# Point mutations in a minibinder against a Gilvibacter TonB-dependent receptor

The target is a TonB-dependent receptor from Gilvibacter, possibly just one domain of it.

Target sequence: MLSLFANPVFAQARTVSGVVSSTDGPLEGATVILKGSLDYVITDEDGKFEFPRELNKDDVLLITALGLEDAEVVIEADTNFISPILADDPVVIIAALRTEPSKKSQQPEQQ

Starting binder sequence: ETYYLYRLEAYLEDGVWRFRPKGEDPIIEQANLDKLTISANASDDEIKKIIAKRLAKLKDYIFVVVLGPPQKLKGRLMRRVFIFQRPKNQ

Predicted structure:
């Protein structure tokens, strides 16, 4: 009789999948990253992903895409499917800072 | 081993990729990536190697560079650059 149950105690790791969306629907090309690791996946044309390794309770997924705000999802004990919706990102603020500064004033400064 | 994540955006301008941080990320200044240009004809592997070479000057760390696919955003061709950092062997 082989011990097929030998490690259920730690088998809280689970496959997590999901659909990433923007306000305009499912989002292709979003990146889902396990924080603290090198593990990631990119969503398909339907916004779908399956994370390439099993995840544990309290793992954090960072979901990010060009032009959209990041989302973070904390994996719970019963999480196996997530449907995060990314909000529009404010217009690229760093790009604005990269251009000519909008000189707000040339007022004399008394120090 | 825990990796810290930096994010940059690459944008295409005048035949070269240029780089800027997403937000106020200090890695671009620390590694002088804000002045880096890379030919638009460079392969993904070449782009990653050039960035990694700049990052290697920041001693005591291991960096891994990942490129997102090119996408058009507001009339500009752009891509994400992910920079994972961890301390060297502790």

All structures and binding effects described here were predicted computationally, and none was measured.

## 1. F84L

The binder mutation F84L greatly reduced predicted binding. In the parent (the best design so far, here the starting sequence), F84 on strand 5 rested against target I33 and L38. With leucine, the binder could not be placed reliably, suggesting that this hydrophobic patch needs a broad ring. The mutation was discarded.

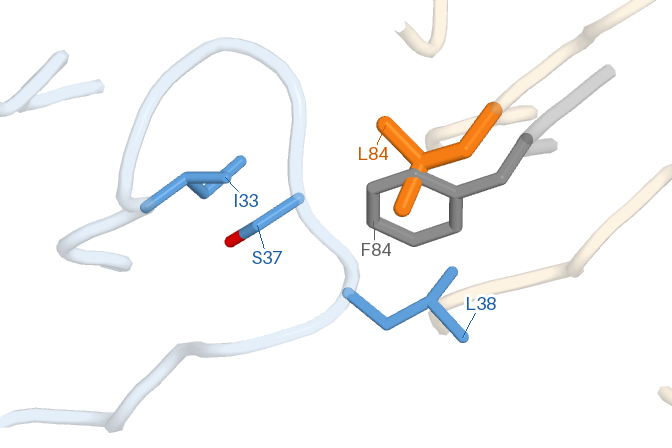
F84L beside target I33, S37 and L38, with the old side chain in gray, the new one in orange and target residues in blue. Each close-up shows one of several predicted models, with close polar atoms joined by dashes; the text follows the consensus of the predictions, so the two can differ.

## 2. F82V

Predicted affinity was lower with F82V. Binder F82, also on strand 5, lay across target T31, I33 and T64, whereas valine only grazed them. Binder Y3 also lost its backbone hydrogen bond to target G36. Valine was probably too short to cover this surface, and F82 was kept.

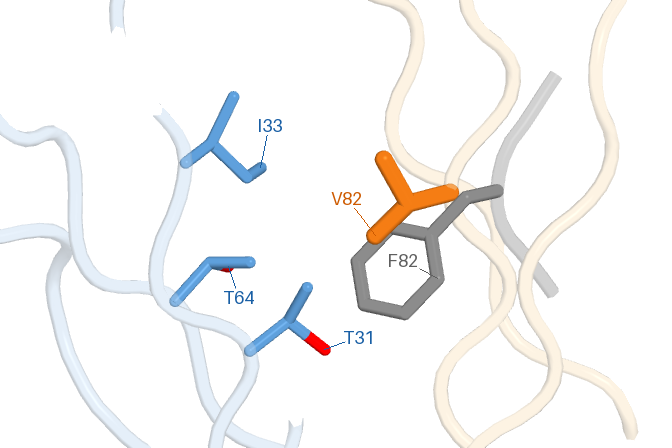
F82V with target T31, I33 and T64.

## 3. Y3H

Y3H was predicted to be strongly deleterious. Binder Y3, in the N-terminal loop, made a backbone-to-backbone hydrogen bond with target G36 and leaned on S37 and L38. The histidine variant had no dependable binding mode. Histidine has the same backbone groups, so the larger tyrosine ring may be what held the loop in position. The parent stood.

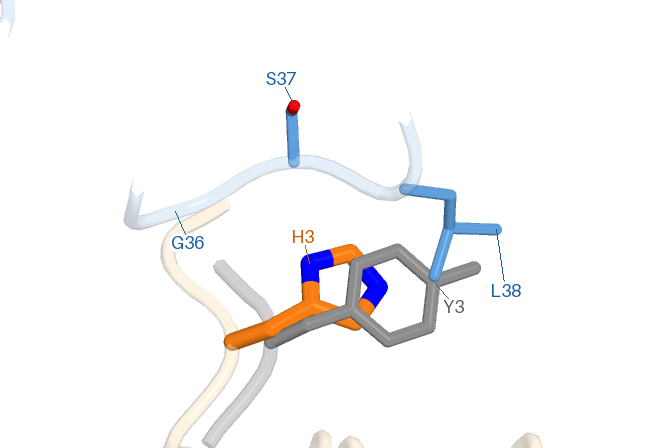
Y3H near target G36, S37 and L38.

## 4. P21I

P21I left predicted binding unchanged. Neither residue at this position on binder strand 2 made lasting contact with the target. A hydrogen bond appeared between binder R7 and target T64 without evident benefit, and the mutation was not adopted.

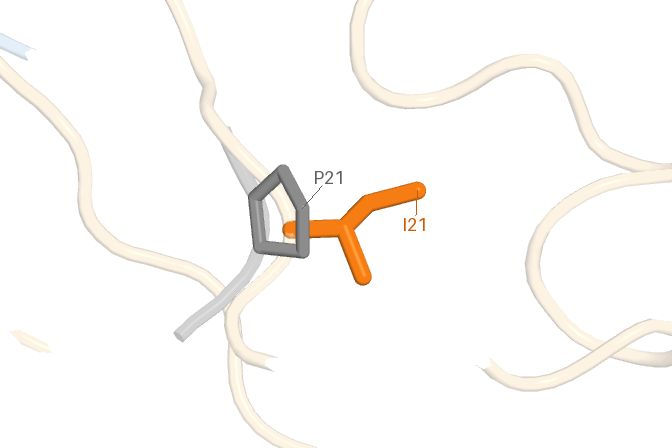
P21I, with the old binder overlaid on the new pose and no target residue close enough to draw.

## 5. L5F

With L5F, predicted affinity was much lower. Binder L5 on strand 1 only brushed target I33 and L62. Phenylalanine pressed against both, but the binder shifted: its F82 came away from target T64 and its F84 from target I33. New contacts from binder K22 and R80 did not compensate. The ring seems to have gained its packing at its neighbors' expense, and L5 was retained.

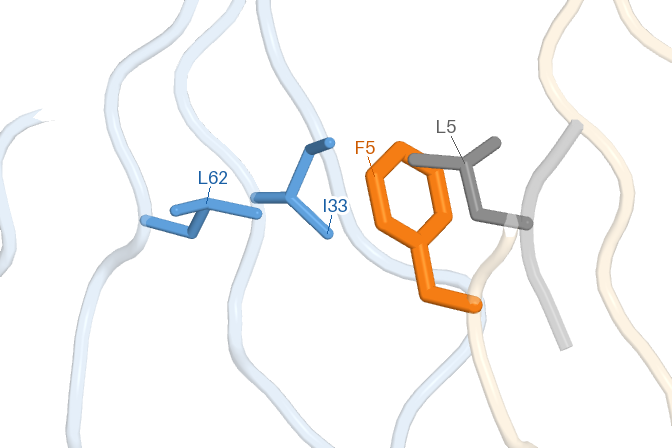
L5F next to target I33 and L62.

## 6. V64L

V64L reduced predicted binding. Valine and leucine both sat against target L38 from binder strand 3, so the contacts do not explain the loss. One possibility is that β-branched valine suits a strand better. The variant was dropped.

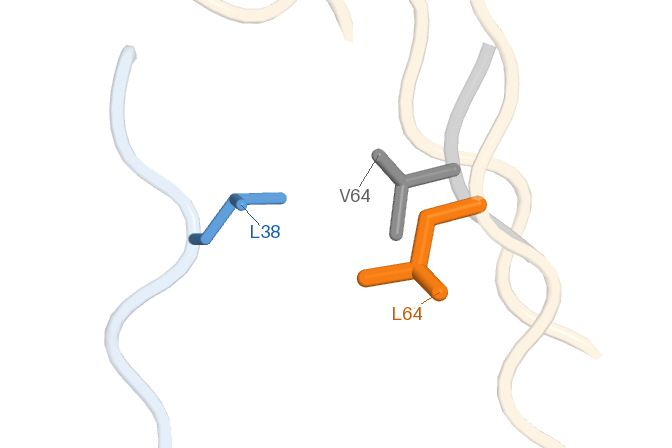
V64L with target L38.

## 7. R76G

A large drop in predicted binding followed R76G. Binder R76 on strand 5 had no persistent target contact, yet the variant could not be positioned with confidence. Lost contacts cannot account for this, although flexible glycine may have loosened the strand. Arginine stayed.

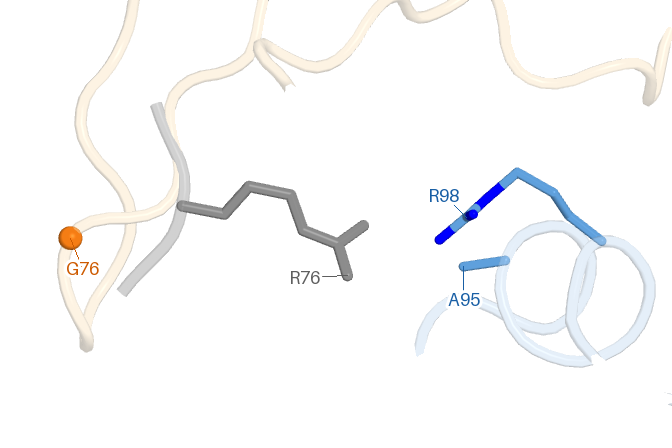
R76G, with the variant overlaid on the earlier design's pose and target A95 and R98 drawn.

## 8. F84Y

The mutation F84Y was predicted to be highly deleterious. Tyrosine kept the contact with target L38 but lost I33, and the binder moved. Binder R80 exchanged its hydrogen bonds to target T64 and A65 for ones to G29 and T31, while binder K22 lost its salt bridge to target D89. The added hydroxyl was probably hard to accommodate at this hydrophobic patch. The parent was kept.

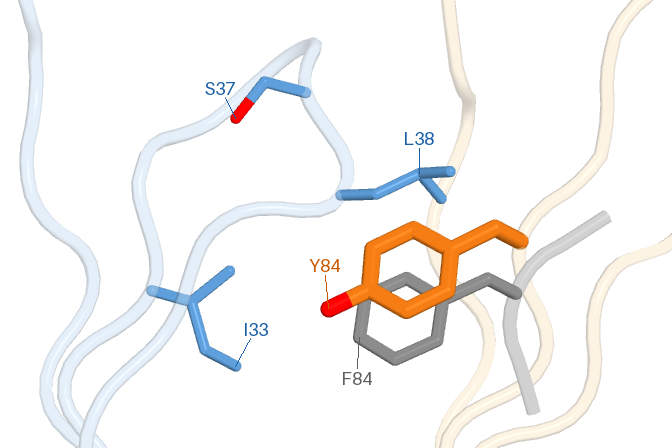
F84Y beside target I33, S37 and L38.

## 9. E9A

E9A was predicted to be neutral. Binder E9 on strand 1 lay against target L66, while alanine made only glancing contact with L66 and I93. In the shifted pose, binder R7 gained a hydrogen bond to target T64, and binder R80 lost its bond to the backbone of target A65. The glutamate appeared dispensable, but removing it brought no gain, so it stayed.

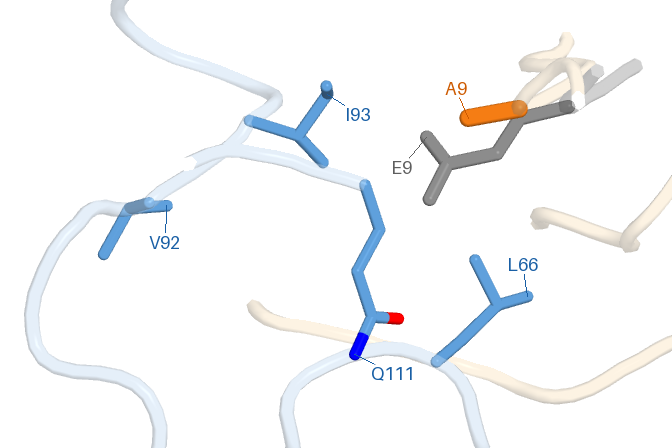
E9A with target L66, V92, I93 and Q111.

## 10. L5Q

Predicted binding was reduced by L5Q. In place of leucine's light contact with target I33 and L62, glutamine hydrogen-bonded to the backbone of target L34, G36 and S37 and rested on K35. The binder shifted, and its R80 lost the hydrogen bond to target A65. As with phenylalanine, extra contacts at position 5 may have disturbed the wider fit. L5Q was rejected.

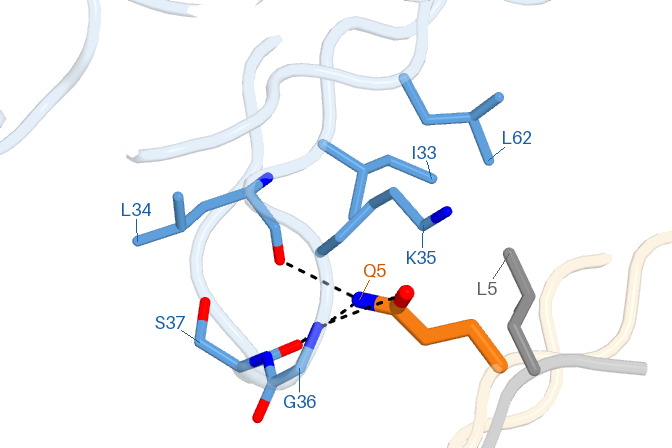
L5Q among target I33, L34, K35, G36, S37 and L62.

## 11. T2N

Predicted affinity was essentially the same with T2N. Both small polar residues merely skimmed target G36 from the binder's N-terminal loop, so there was probably little to gain or lose. The parent remained in place.

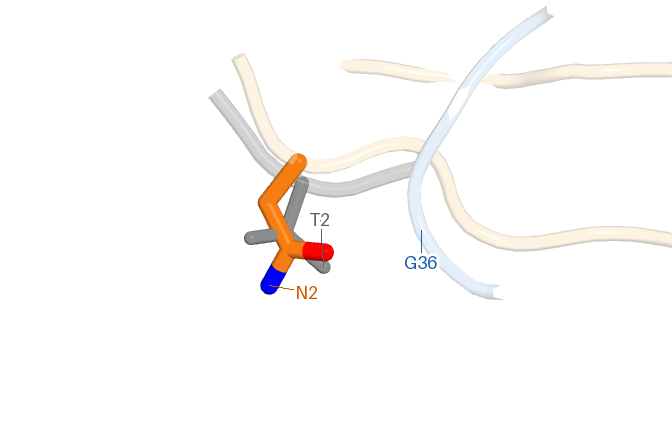
T2N near target G36.

## 12. R7Q

R7Q greatly improved predicted binding. Binder R7 on strand 1 had formed a salt bridge with target D70, and glutamine instead hydrogen-bonded to both T64 and D70. Binder K22 moved its salt bridge from target D89 to D70, while binder R80 stopped packing against target L66. The shorter, neutral amide can both donate and accept hydrogen bonds, and it may have suited this polar spot while freeing D70 for the lysine. This variant became the parent.

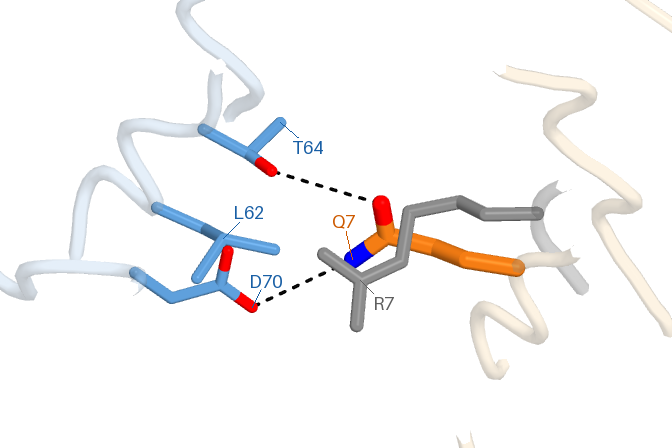
R7Q with target L62, T64 and D70.

## 13. R80Q

On the R7Q background, R80Q gave higher predicted affinity. Binder R80 on strand 5 had hydrogen-bonded to target T64 and the backbone of A65. Glutamine kept the T64 bond and nestled against A65 and L66. The pose adjusted, with binder E9 packing against target L66 and binder K22 gaining a hydrogen bond to target T64. A shorter, uncharged side chain plausibly fitted this partly hydrophobic loop better. The new parent carried R7Q and R80Q.

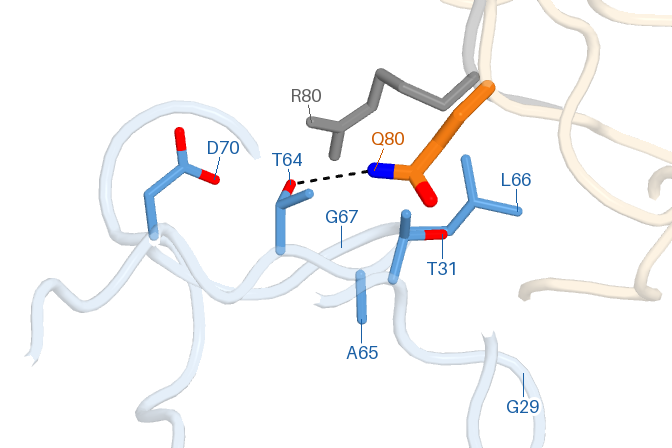
R80Q with target G29, T31, T64, A65, L66, G67 and D70.

## 14. F82Q

F82Q had a neutral predicted effect. Of the phenylalanine's target partners, T31, I33 and T64, glutamine kept only I33. Elsewhere, binder Y3 settled against target S37, binder Q7 packed against target T64, and binder K22 bonded to the backbone of target L68. Given the loss with valine, reach may matter more here than aromaticity, although the two mutations were made in different parents. F82 was retained.

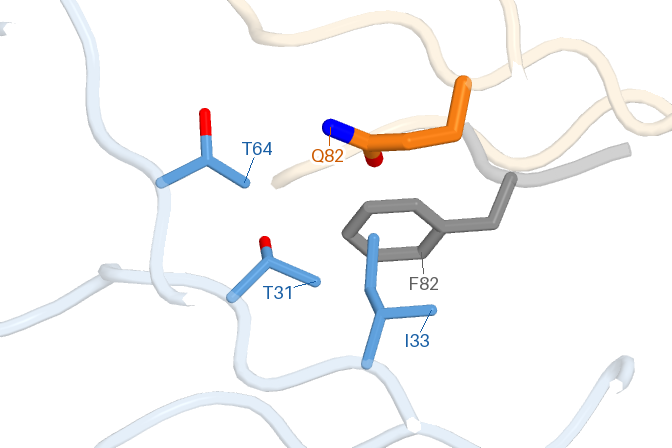
F82Q against target T31, I33 and T64.

## 15. V65I

Predicted binding was unchanged by V65I. Neither side chain engaged the target consistently from binder strand 3, and both are β-branched hydrophobic residues well suited to a strand. The mutation was not carried forward.

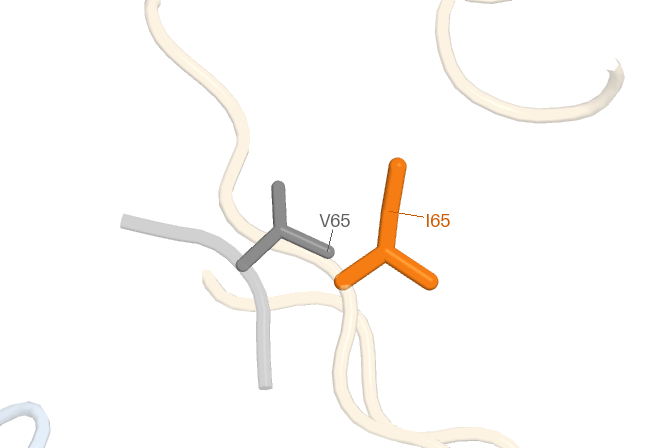
V65I, with no target residue near enough to draw.

## 16. F84W

F84W made no appreciable difference to predicted affinity. Tryptophan preserved the packing against target I33 and L38, extended it to Y40, and hydrogen-bonded to the backbone of S37. Meanwhile, binder P69 lost contact with target I42. Alongside the leucine and tyrosine variants, this suggests that position 84 needs a large ring that stays seated on both I33 and L38. The parent kept its phenylalanine.

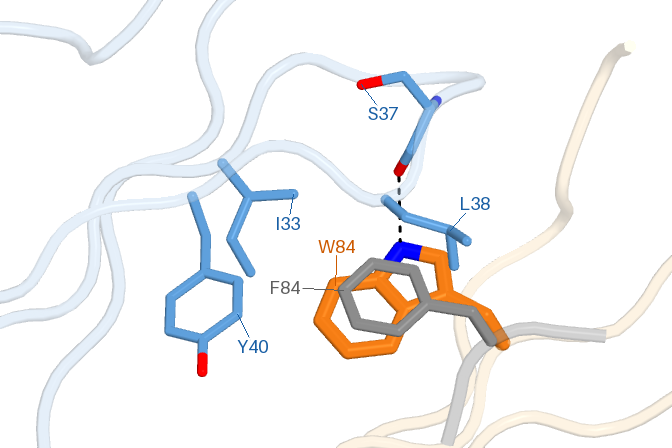
F84W with target I33, S37, L38 and Y40.

## 17. L5Y

L5Y was predicted to be deleterious. Tyrosine packed against target I33 and L62, which leucine had only brushed. Binder Y3 also gained contact with target S37, and binder K22 bonded to the backbone of target A65 and L68. These gains do not explain the decline. Every replacement at position 5 had touched the target more and fared worse, hinting that leucine suited the binder's own structure or fit. It was kept.

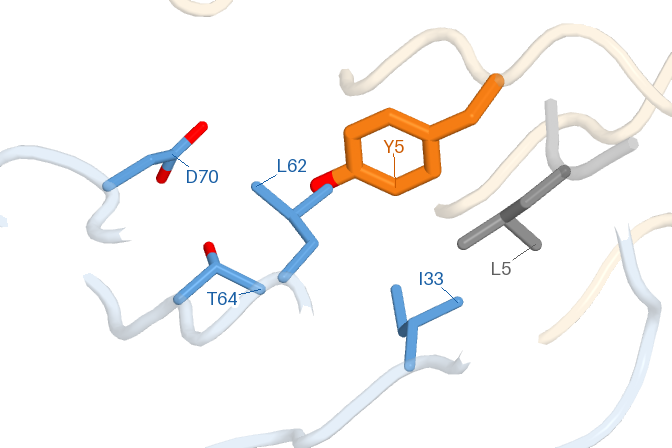
L5Y with target I33, L62, T64 and D70.

## 18. Y3S

Predicted binding fell sharply with Y3S. The parent's Y3 bonded to the backbone of target G36 and rested on L38, but the serine variant had no reliable placement. Serine offers a hydroxyl and histidine a smaller ring, and neither sufficed, which points to a need for tyrosine's large aromatic surface. The variant was set aside.

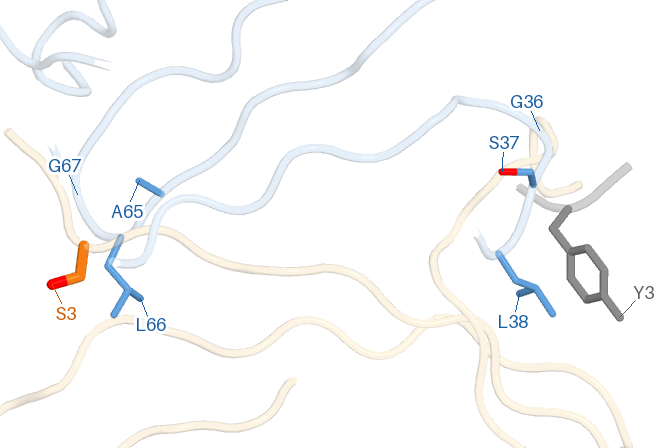
Y3S, with the variant overlaid on the earlier design's pose, showing target G36, S37, L38, A65, L66 and G67.

## 19. E29Q

E29Q improved predicted binding. Neither residue at this position on binder helix 1 held a stable contact with the target. Binder Y3 gained packing against target S37, and binder K22 gained hydrogen bonds to the backbone of target A65 and L68. The same gains had accompanied L5Y, however, so they cannot alone explain the result. Removing a negative charge may have eased long-range repulsion from the acidic target. E29Q was carried forward.

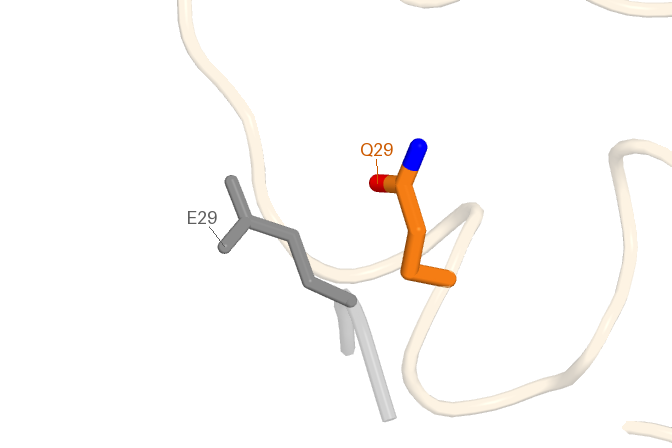
E29Q, with no target residue close enough to be shown.

## The resulting design

The best design combined R7Q, R80Q and E29Q. Its predicted binding was greatly improved over the start, and its interface was modelled with confidence.

Final binder sequence: ETYYLYQLEAYLEDGVWRFRPKGEDPIIQQANLDKLTISANASDDEIKKIIAKRLAKLKDYIFVVVLGPPQKLKGRLMRQVFIFQRPKNQ

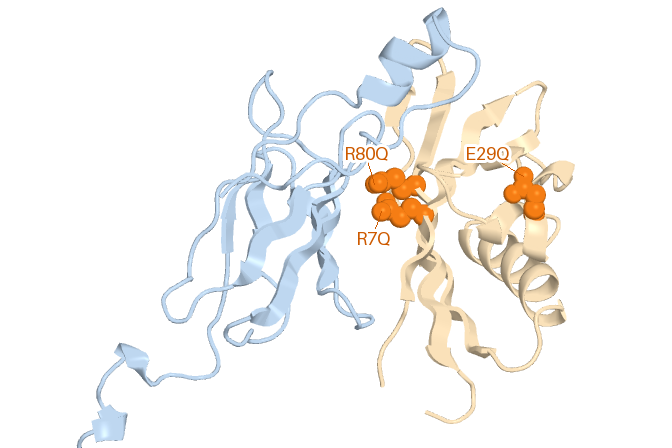
The whole final complex, with the target in pale blue, the binder in pale orange and side chains that differ from the start as orange spheres.

## What this target wants from a binder

Around target I33 and L38, the predictions favored large aromatic side chains. Binder position 84 needed phenylalanine or tryptophan, and position 3 favored tyrosine, with its backbone paired to target G36. Position 82 accepted phenylalanine over target T31, I33 and T64, or the less extensive contact of glutamine. At binder position 64, valine was preferred to leucine against target L38.

Around target T64 and D70, the predictions favored glutamine over arginine at binder positions 7 and 80. This left binder K22 to form the salt bridge with D70 and to bond with target T64 and the backbone of A65 and L68. Binder E9, Q71, L73, M78 and Q80 surrounded target L66, while binder V66 and P69 rested on target Y40 and I42, respectively. Of these, only positions 9 and 80 were varied. Away from the interface, glutamine was favored over glutamate at binder position 29.

The predictions argued against leucine or tyrosine at binder position 84, histidine or serine at 3, valine at 82 and glycine at 76. They also favored leaving binder L5 alone, since aromatic and amide replacements added contacts yet lowered predicted affinity.